# Reshaping a nanobody against a bacterial cyclophilin-like protein

The surface this nanobody covered consisted of a helical stretch, the loop following it, and both ends of the target chain. It offered a hydrophobic patch bordered by polar side chains and exposed backbone groups. The target was a bacterial cyclophilin-like domain-containing protein.

Target sequence: MVSEMQIKFTSNGKTMQATLESNNAAKHFYQLLPLTLKVEDFANAEKIATLPEKLNLQGLPAGTDADAGDITYYAPWGNLALFYKQQSYANGLIKLGKITGDSQFFKSLGQADVTIEPL

Starting nanobody: QVQLVESGGALVQPGGSLRLSCAASGFTVRSNTMRWYRQAPGKEREWVAGIAKLNGGTSYEDSVEGRFTISRDDARNTVYLQMNSLKPEDTAVYYCTKVTFDPRSGDLTEYWGQGTQVTVSS

A model of the two together, with the target as the first chain:
Amino acid sequence: MVSEMQIKFTSNGKTMQATLESNNAAKHFYQLLPLTLKVEDFANAEKIATLPEKLNLQGLPAGTDADAGDITYYAPWGNLALFYKQQSYANGLIKLGKITGDSQFFKSLGQADVTIEPL
Amino acid sequence: QVQLVESGGALVQPGGSLRLSCAASGFTVRSNTMRWYRQAPGKEREWVAGIAKLNGGTSYEDSVEGRFTISRDDARNTVYLQMNSLKPEDTAVYYCTKVTFDPRSGDLTEYWGQGTQVTVSS
Repeated sequence: MVSEMQIKFTSNGKTMQATLESNNAAKHFYQLLPLTLKVEDFANAEKIATLPEKLNLQGLPAGTDADAGDITYYAPWGNLALFYKQQSYANGLIKLGKITGDSQFFKSLGQADVTIEPL
Repeated sequence: QVQLVESGGALVQPGGSLRLSCAASGFTVRSNTMRWYRQAPGKEREWVAGIAKLNGGTSYEDSVEGRFTISRDDARNTVYLQMNSLKPEDTAVYYCTKVTFDPRSGDLTEYWGQGTQVTVSS
């Protein structure tokens, strides 16, 4: 049994730890790690990156809101959405977890690949 | 039943090379993301490398990238870790692992081998 799912983001020498939720999408995401992804800014509120496969959404609500520092999955496009600003409820948005430090960490990404690894 | 058996650990001088093997049974390595972890005395274990299920994409922890290579042999159901340019800080017990997620039960299960000792010292 895996206890608490902790992960680490690394990009351009900077690191940040995060804790994943215990829902099915978060567990599926954890199983895929490690991943190295290209991120890009979207809507001046989040960084997005396409995942190599769609996550399992069984038993999850239709959507959620998000806060800065949230790690989410946008099901319609099959991508991670890493928020650095608040996002009102969006259908298809699934919370995977949250970073443990500065909620603005994701804003600094985008010049290099992001590596996501299990701890 | 799932089993992971690591081998190939040895004492080696700095700058040397070793190849670790992880023989798997009870599942196919091609269909599972496989990972190597290591744990040095008095430290927490740390992820070292991973190879993605099916397509075989690889990823590495920063301190080993360029020196270590993970690979797999689907026919032998075995995962390898080729370690080059070894340094004293690579000294650790190395573990081969896999994680299984069962969407019906919601269980996430982590499987570990017994480990193989790598010692890098002059």

Residues are numbered sequentially along each chain, without an antibody scheme. However plausible they look, all structures and binding effects here were computed, not measured. Each round changed the best design so far, called the parent.

## Round 1: Aspartate 102 to tyrosine

Once CDR3 carried the change of aspartate 102 to tyrosine, predicted affinity was much higher, and the variant became the parent. Neither side chain held a steady contact with the target, but the backbone of neighbouring Phe101 gained a hydrogen bond to target Gln31. The effect may have been indirect, through the shape of the loop.

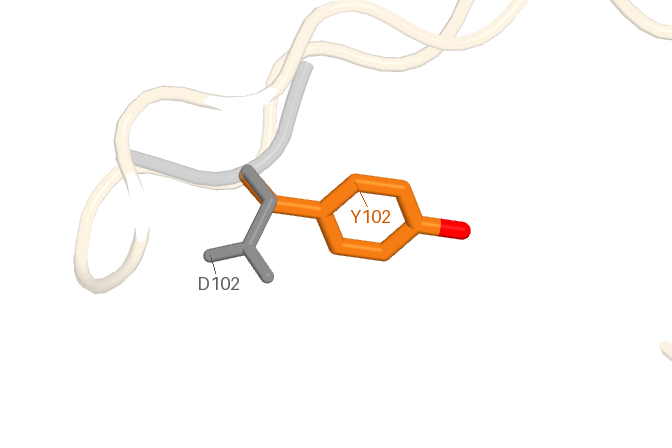
Aspartate 102 to tyrosine, with the old side chain gray and the new one orange; target residues, blue in other close-ups, are too distant to appear. The close-ups each come from a single predicted structure, whose polar contacts are dashed; only those that persist from model to model count as bonds in the text.

## Round 2: Threonine 33 to alanine, threonine 100 to glutamine

The prediction placed threonine 33 to alanine with threonine 100 to glutamine far above the parent, and both were kept. In CDR1, Ala33 still brushed target Gln31, Leu32 and Leu33, though no longer Pro34. In CDR3, the longer Gln100 turned a glancing contact with target Gln31 into a hydrogen bond.

Binder Tyr37 also gained a hydrogen bond to the backbone of target Leu119. Binder Ser59 traded its bond to target Thr36 for packing against Glu117, and binder Trp47 left target Pro34. The nanobody seemed to have resettled, though neither change could be credited alone.

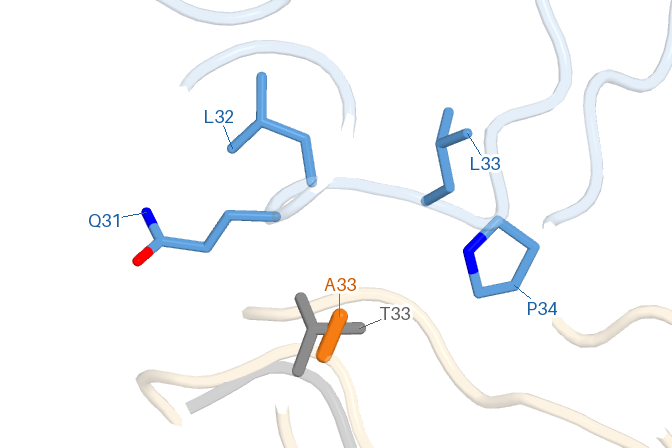
Threonine 33 to alanine beside target Gln31, Leu32, Leu33 and Pro34.

## Round 3: Arginine 35 to tryptophan, arginine 104 to glutamate

Introducing arginine 35 to tryptophan and arginine 104 to glutamate increased the modelled affinity, giving a new parent. Binder Arg35 had hydrogen-bonded to the backbone of target Tyr30 and Leu33 while resting on Pro118. Trp35 kept the Leu33 bond and lay against all three residues, a plausible fit for an indole, which combines a broad hydrophobic face with a hydrogen-bond donor. Position 104 made no steady contact in either form, although its charge reversal may have contributed.

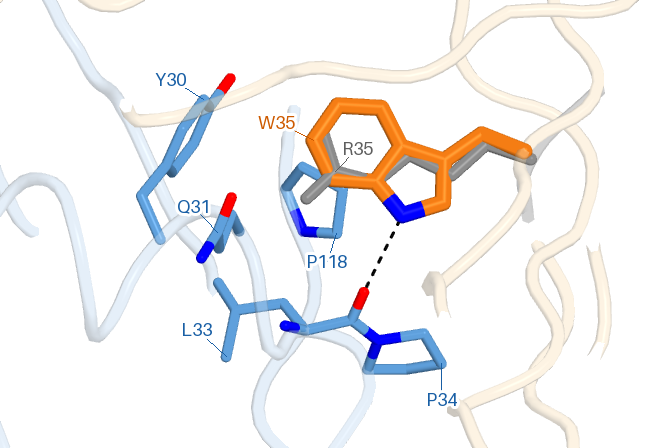
Arginine 35 to tryptophan among target Tyr30, Gln31, Leu33, Pro34 and Pro118.

## Round 4: Isoleucine 51 to leucine

Isoleucine 51 to leucine gave no real change in predicted binding, so the parent stayed. Both isomers only grazed target Pro34 from CDR2, which presumably left little to gain from moving a methyl branch.

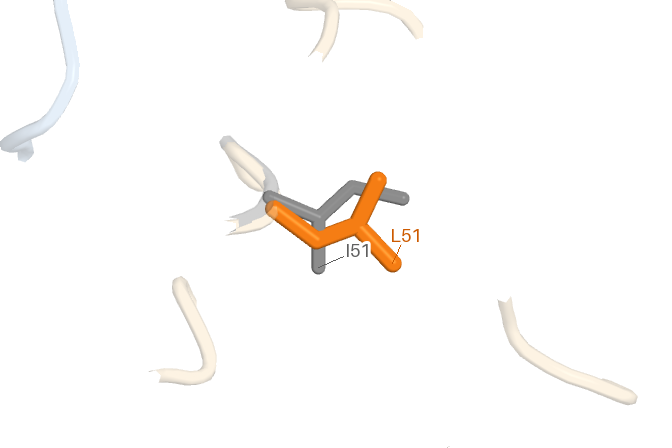
Isoleucine 51 to leucine, with no target residue near enough to draw.

## Round 5: Glutamate 110 to methionine

Predicted affinity for the glutamate 110 to methionine variant stayed about the same, and it was not adopted. Either CDR3 side chain leaned on target Val2, suggesting that this contact needed only a stretch of aliphatic carbon.

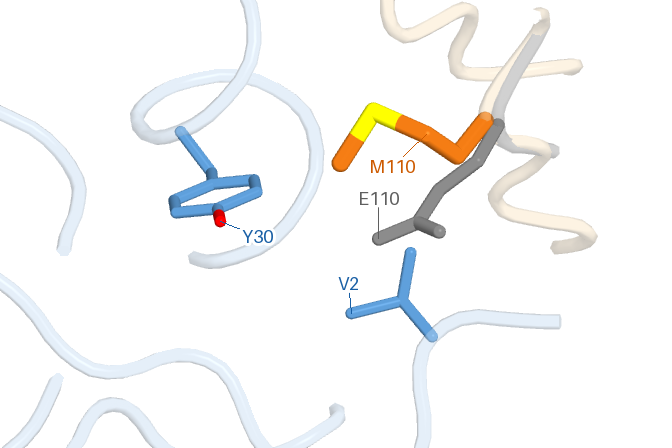
Glutamate 110 to methionine near target Val2 and Tyr30.

## Round 6: Phenylalanine 101 to aspartate, proline 103 to tryptophan

With phenylalanine 101 to aspartate and proline 103 to tryptophan, the modelled interaction suffered badly, and the parent stood. Binder Phe101 had spread across target Asn24, Lys27, His28, Gln31 and Asn56, whereas the small, charged aspartate scarcely reached Gln31. Trp103 lost the proline's light contacts with target Asn24, Asn56 and Gln58.

Binder Gln100 and Tyr102 gained backbone hydrogen bonds to target Gln31, and Tyr102 settled against target Lys27, without making up the difference. Losing the phenyl ring was a likely cause, though removing proline may also have loosened the loop.

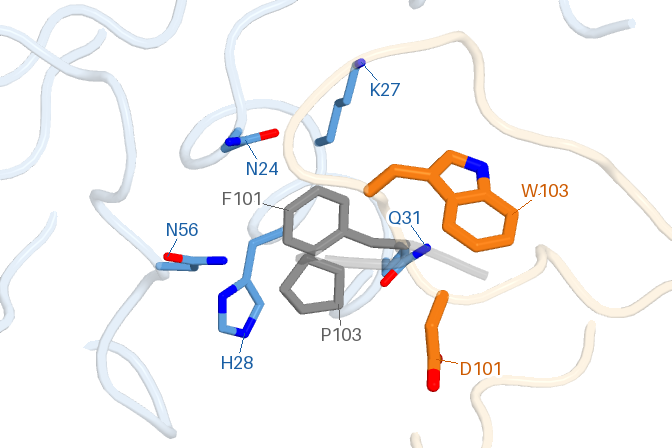
Phenylalanine 101 to aspartate and proline 103 to tryptophan, with target Asn24, Lys27, His28, Gln31 and Asn56.

## Round 7: Glycine 57 to proline, proline 103 to alanine

Once glycine 57 to proline and proline 103 to alanine were in place, expected affinity was essentially unchanged, and neither was kept. Gly57 had skimmed target Pro34, while Pro57 rested on target Leu35 and Thr36. Ala103 retained only a faint contact with target Asn56. Unless the two effects cancelled, the binder could do without Pro103.

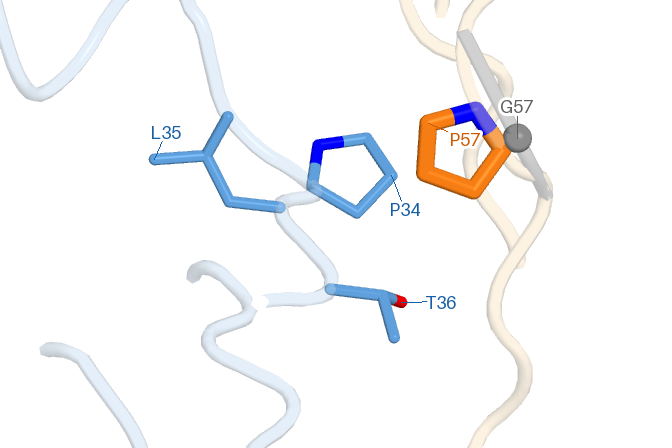
Glycine 57 to proline beside target Pro34, Leu35 and Thr36.

## Round 8: Phenylalanine 101 to tyrosine, glycine 106 to lysine

The calculation put phenylalanine 101 to tyrosine with glycine 106 to lysine far below the parent, and both were dropped. Tyr101 kept the ring's packing partners and hydrogen-bonded to target Asn56, but lost its backbone bond to target Gln31. Lys106 lay against target Asn24 and Gln58, without the glycine's backbone bond to Lys27. Those backbone bonds perhaps mattered more than the contacts replacing them.

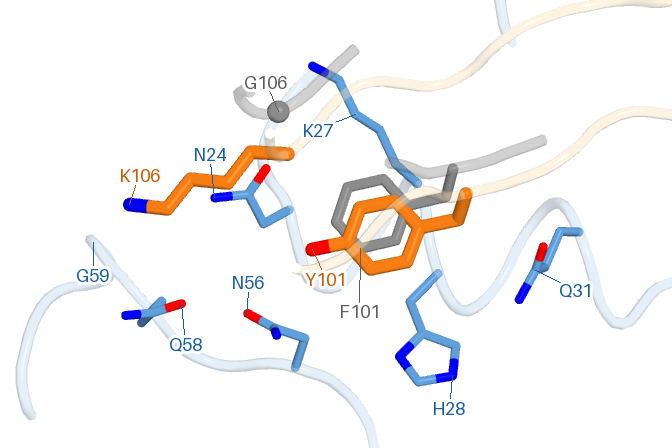
Phenylalanine 101 to tyrosine and glycine 106 to lysine, with target residues including Asn24, Lys27, Gln31, Asn56 and Gln58.

## Round 9: Alanine 33 to leucine, glycine 106 to tryptophan

Introducing alanine 33 to leucine and glycine 106 to tryptophan sharply decreased predicted affinity, and the parent remained. Ala33 had sat lightly against target Gln31 through Leu33, and Gly106 had bonded to target Lys27. The variant could not be placed reliably, so crowding by either larger side chain was only a guess.

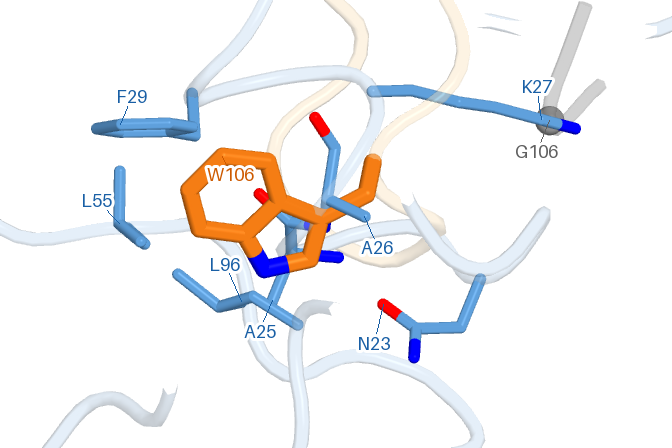
Glycine 106 to tryptophan laid onto the parent's pose, near target residues including Asn23, Ala26, Lys27 and Leu55.

## Round 10: Tryptophan 35 to phenylalanine

Tryptophan 35 to phenylalanine made a far worse predicted binder, which was discarded. No trustworthy pose emerged, but this single change isolated the importance of position 35. Phenylalanine offers less surface for target Tyr30, Leu33 and Pro118, and its side chain cannot donate a hydrogen bond. Since both arginine and tryptophan had bonded to the Leu33 backbone, the missing donor was a reasonable suspect.

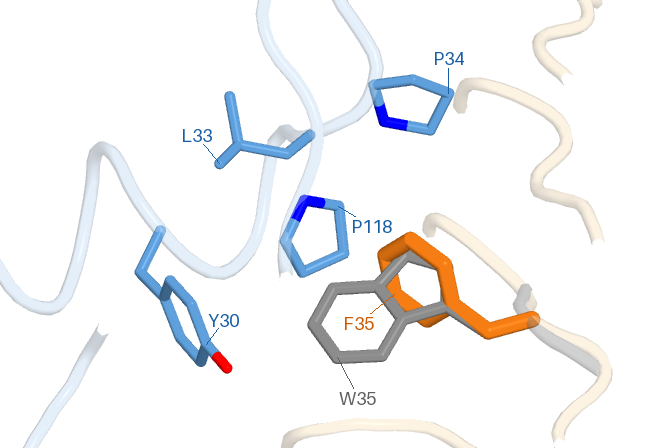
Tryptophan 35 to phenylalanine laid onto the parent's pose, with target Tyr30, Leu33, Pro34 and Pro118.

## Round 11: Alanine 33 to tyrosine, threonine 109 to aspartate

Predicted affinity for alanine 33 to tyrosine with threonine 109 to aspartate fell steeply, and the pair was rejected. In the parent, Ala33 lay close to target Gln31 through Leu33, while Thr109 just reached target Met1. Without a dependable model of the complex, the cause stayed open, though bulk at position 33 was a feature shared with round 9.

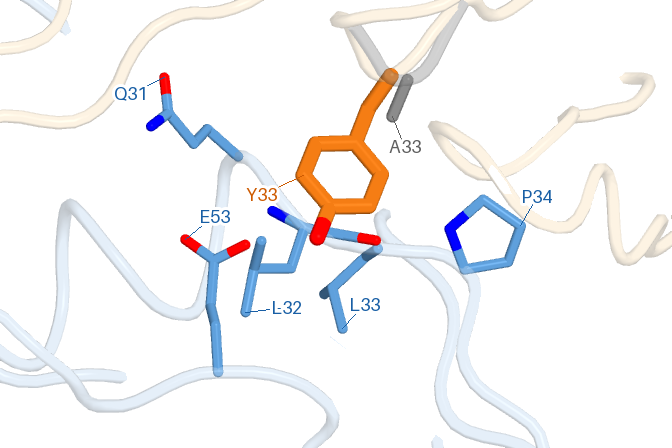
Alanine 33 to tyrosine laid onto the parent's pose, beside target Gln31 through Pro34 and Glu53.

## Round 12: Tryptophan 35 to tyrosine, phenylalanine 101 to isoleucine

With tryptophan 35 to tyrosine and phenylalanine 101 to isoleucine, the computed interaction suffered severely, leaving the parent in place. No convincing pose was found. Tyrosine's hydroxyl may have been poorly placed to replace the indole's bond to target Leu33, and branched isoleucine may have fitted poorly where a flat ring had covered the target helix. Either could have been responsible.

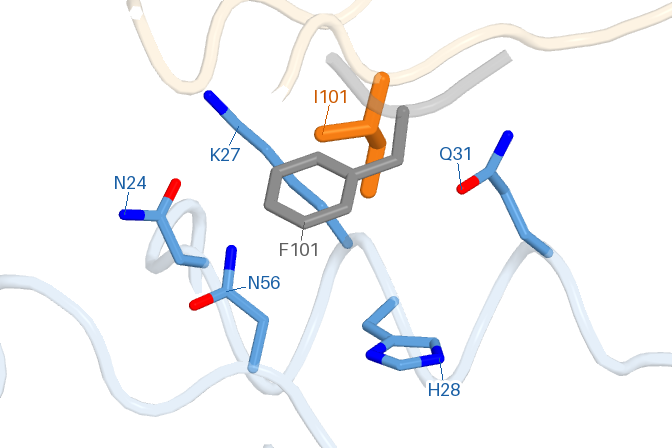
Phenylalanine 101 to isoleucine with target Asn24, Lys27, His28, Gln31 and Asn56.

## Round 13: Alanine 33 to threonine, tryptophan 35 to arginine

Once alanine 33 to threonine and tryptophan 35 to arginine had restored the starting CDR1, predicted affinity was lower, so the parent was retained. Thr33 again grazed target Pro34. Arg35 bonded to the backbone of target Tyr30 and Leu33 but lacked the indole's packing against them. Binder Tyr37 and Ser59 also lost their packing against target Leu119 and Glu117, respectively. This supported Ala33 and Trp35 as a pair.

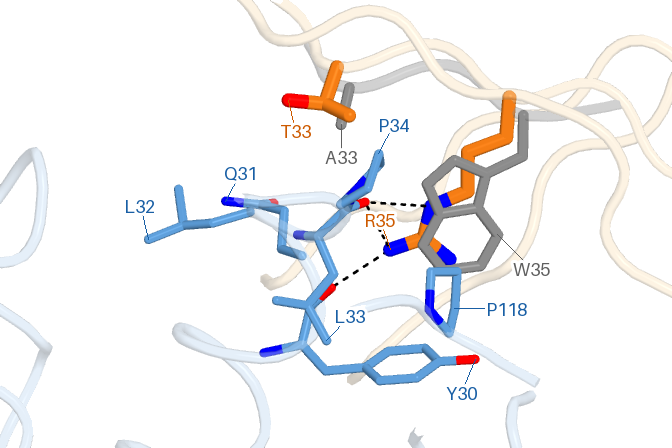
Tryptophan 35 to arginine and alanine 33 to threonine, with target Tyr30 through Pro34 and Pro118.

## Round 14: Alanine 52 to asparagine, leucine 108 to methionine

Modelling placed alanine 52 to asparagine with leucine 108 to methionine about level with the parent, and neither was carried forward. Where Ala52 had only brushed the target, Asn52 pressed against target Pro34 and bonded to its backbone, while binder Leu54 reached target Pro52. Met108 kept the leucine's contacts with target Val2, Lys27 and Tyr30 but lost Met5. Gain and loss may have balanced, or both been small.

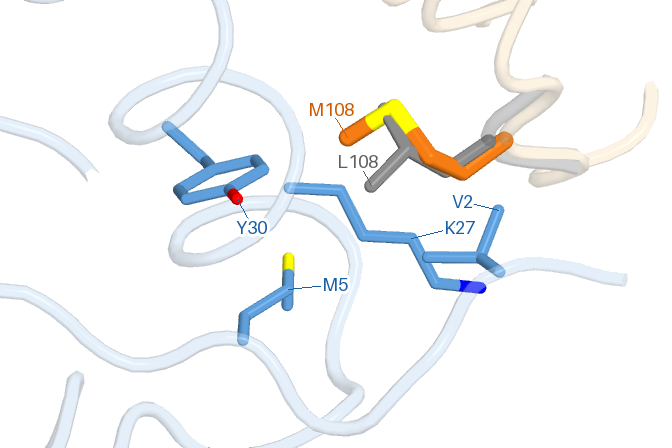
Leucine 108 to methionine among target Val2, Met5, Lys27 and Tyr30.

## Round 15: Valine 99 to leucine, glycine 106 to aspartate

Introducing valine 99 to leucine and glycine 106 to aspartate decreased the expected affinity, and both were set aside. Leu99 added target Val2 to the valine's partners, Tyr30 and Gln31. Asp106 kept the backbone bond to target Lys27 and formed a salt bridge with it. However, binder Tyr37 lost both its hydrogen bond and its packing with target Leu119, which perhaps outweighed the local gains.

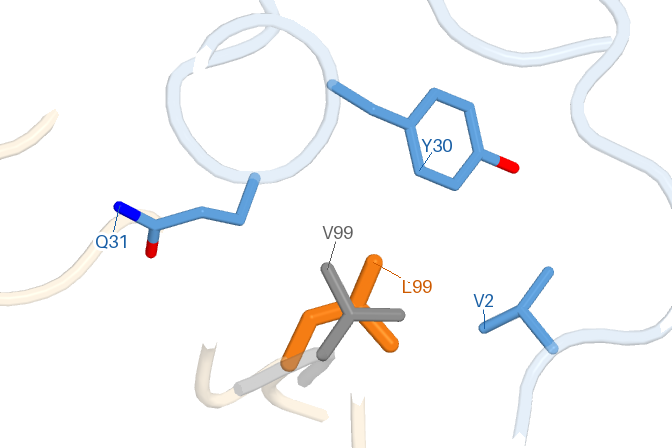
Valine 99 to leucine near target Val2, Tyr30 and Gln31.

## Round 16: Glycine 57 to tyrosine

Glycine 57 to tyrosine brought no appreciable change in predicted binding, and the parent stayed. Where glycine had hardly met target Pro34, the ring covered Pro34, Leu35, Thr36 and Thr115, with a hydrogen bond to the last. The contacts did not explain why this earned nothing.

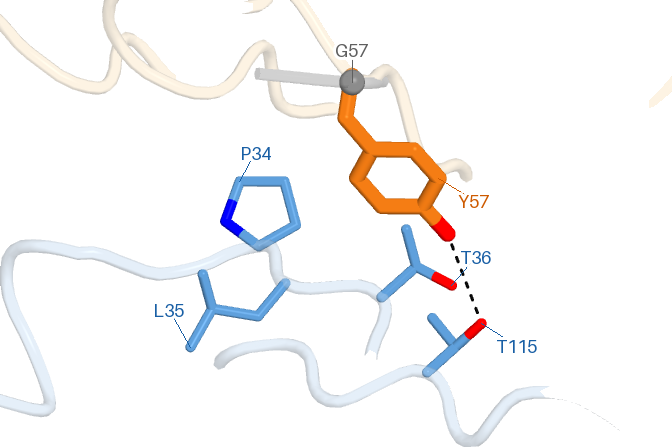
Glycine 57 to tyrosine against target Pro34, Leu35, Thr36 and Thr115.

## The final design and what the target wants

The best design was the parent from round 3, predicted to bind far better than the start. It carried Ala33, Trp35, Gln100, Tyr102 and Glu104, and its interface was modelled with confidence.

Final sequence: QVQLVESGGALVQPGGSLRLSCAASGFTVRSNAMWWYRQAPGKEREWVAGIAKLNGGTSYEDSVEGRFTISRDDARNTVYLQMNSLKPEDTAVYYCTKVQFYPESGDLTEYWGQGTQVTVSS

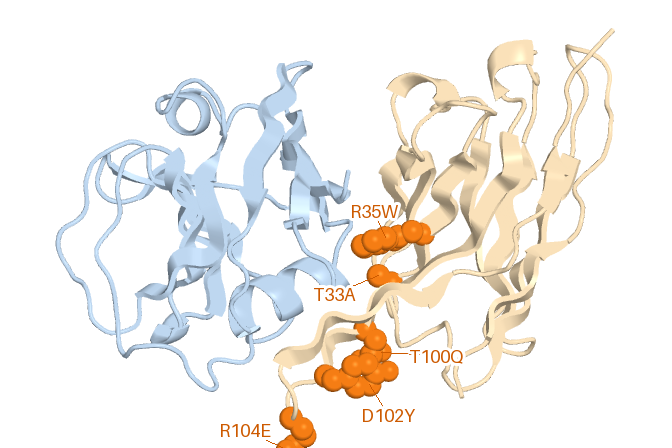
The final complex, with the target pale blue, the binder pale orange and side chains differing from the start as orange spheres.

The predictions favored two aromatic anchors on the binder. Position 35 did best as tryptophan, covering target Tyr30, Leu33 and Pro118 while bonding to the Leu33 backbone. Phenylalanine at 101 spanned the target helix, although its replacements were only tested alongside other changes.

Around these anchors, the favored design hydrogen-bonded to target Gln31 through Gln100 and the Phe101 backbone, apparently helped by Tyr102, and to target Lys27 through the Gly106 backbone. Aliphatic binder Val99 and Leu108 flanked target Tyr30. Binder Tyr37, Trp47 and Ser59 held the target's C-terminus, and binder Lys53 paired with target Glu53.

The predictions favored keeping binder position 33 small and 106 as glycine, again on evidence from paired changes. They disfavored replacing either anchor or loosening the hold on target Leu119. Extra contacts from binder positions 52 and 57 brought no evident predicted benefit.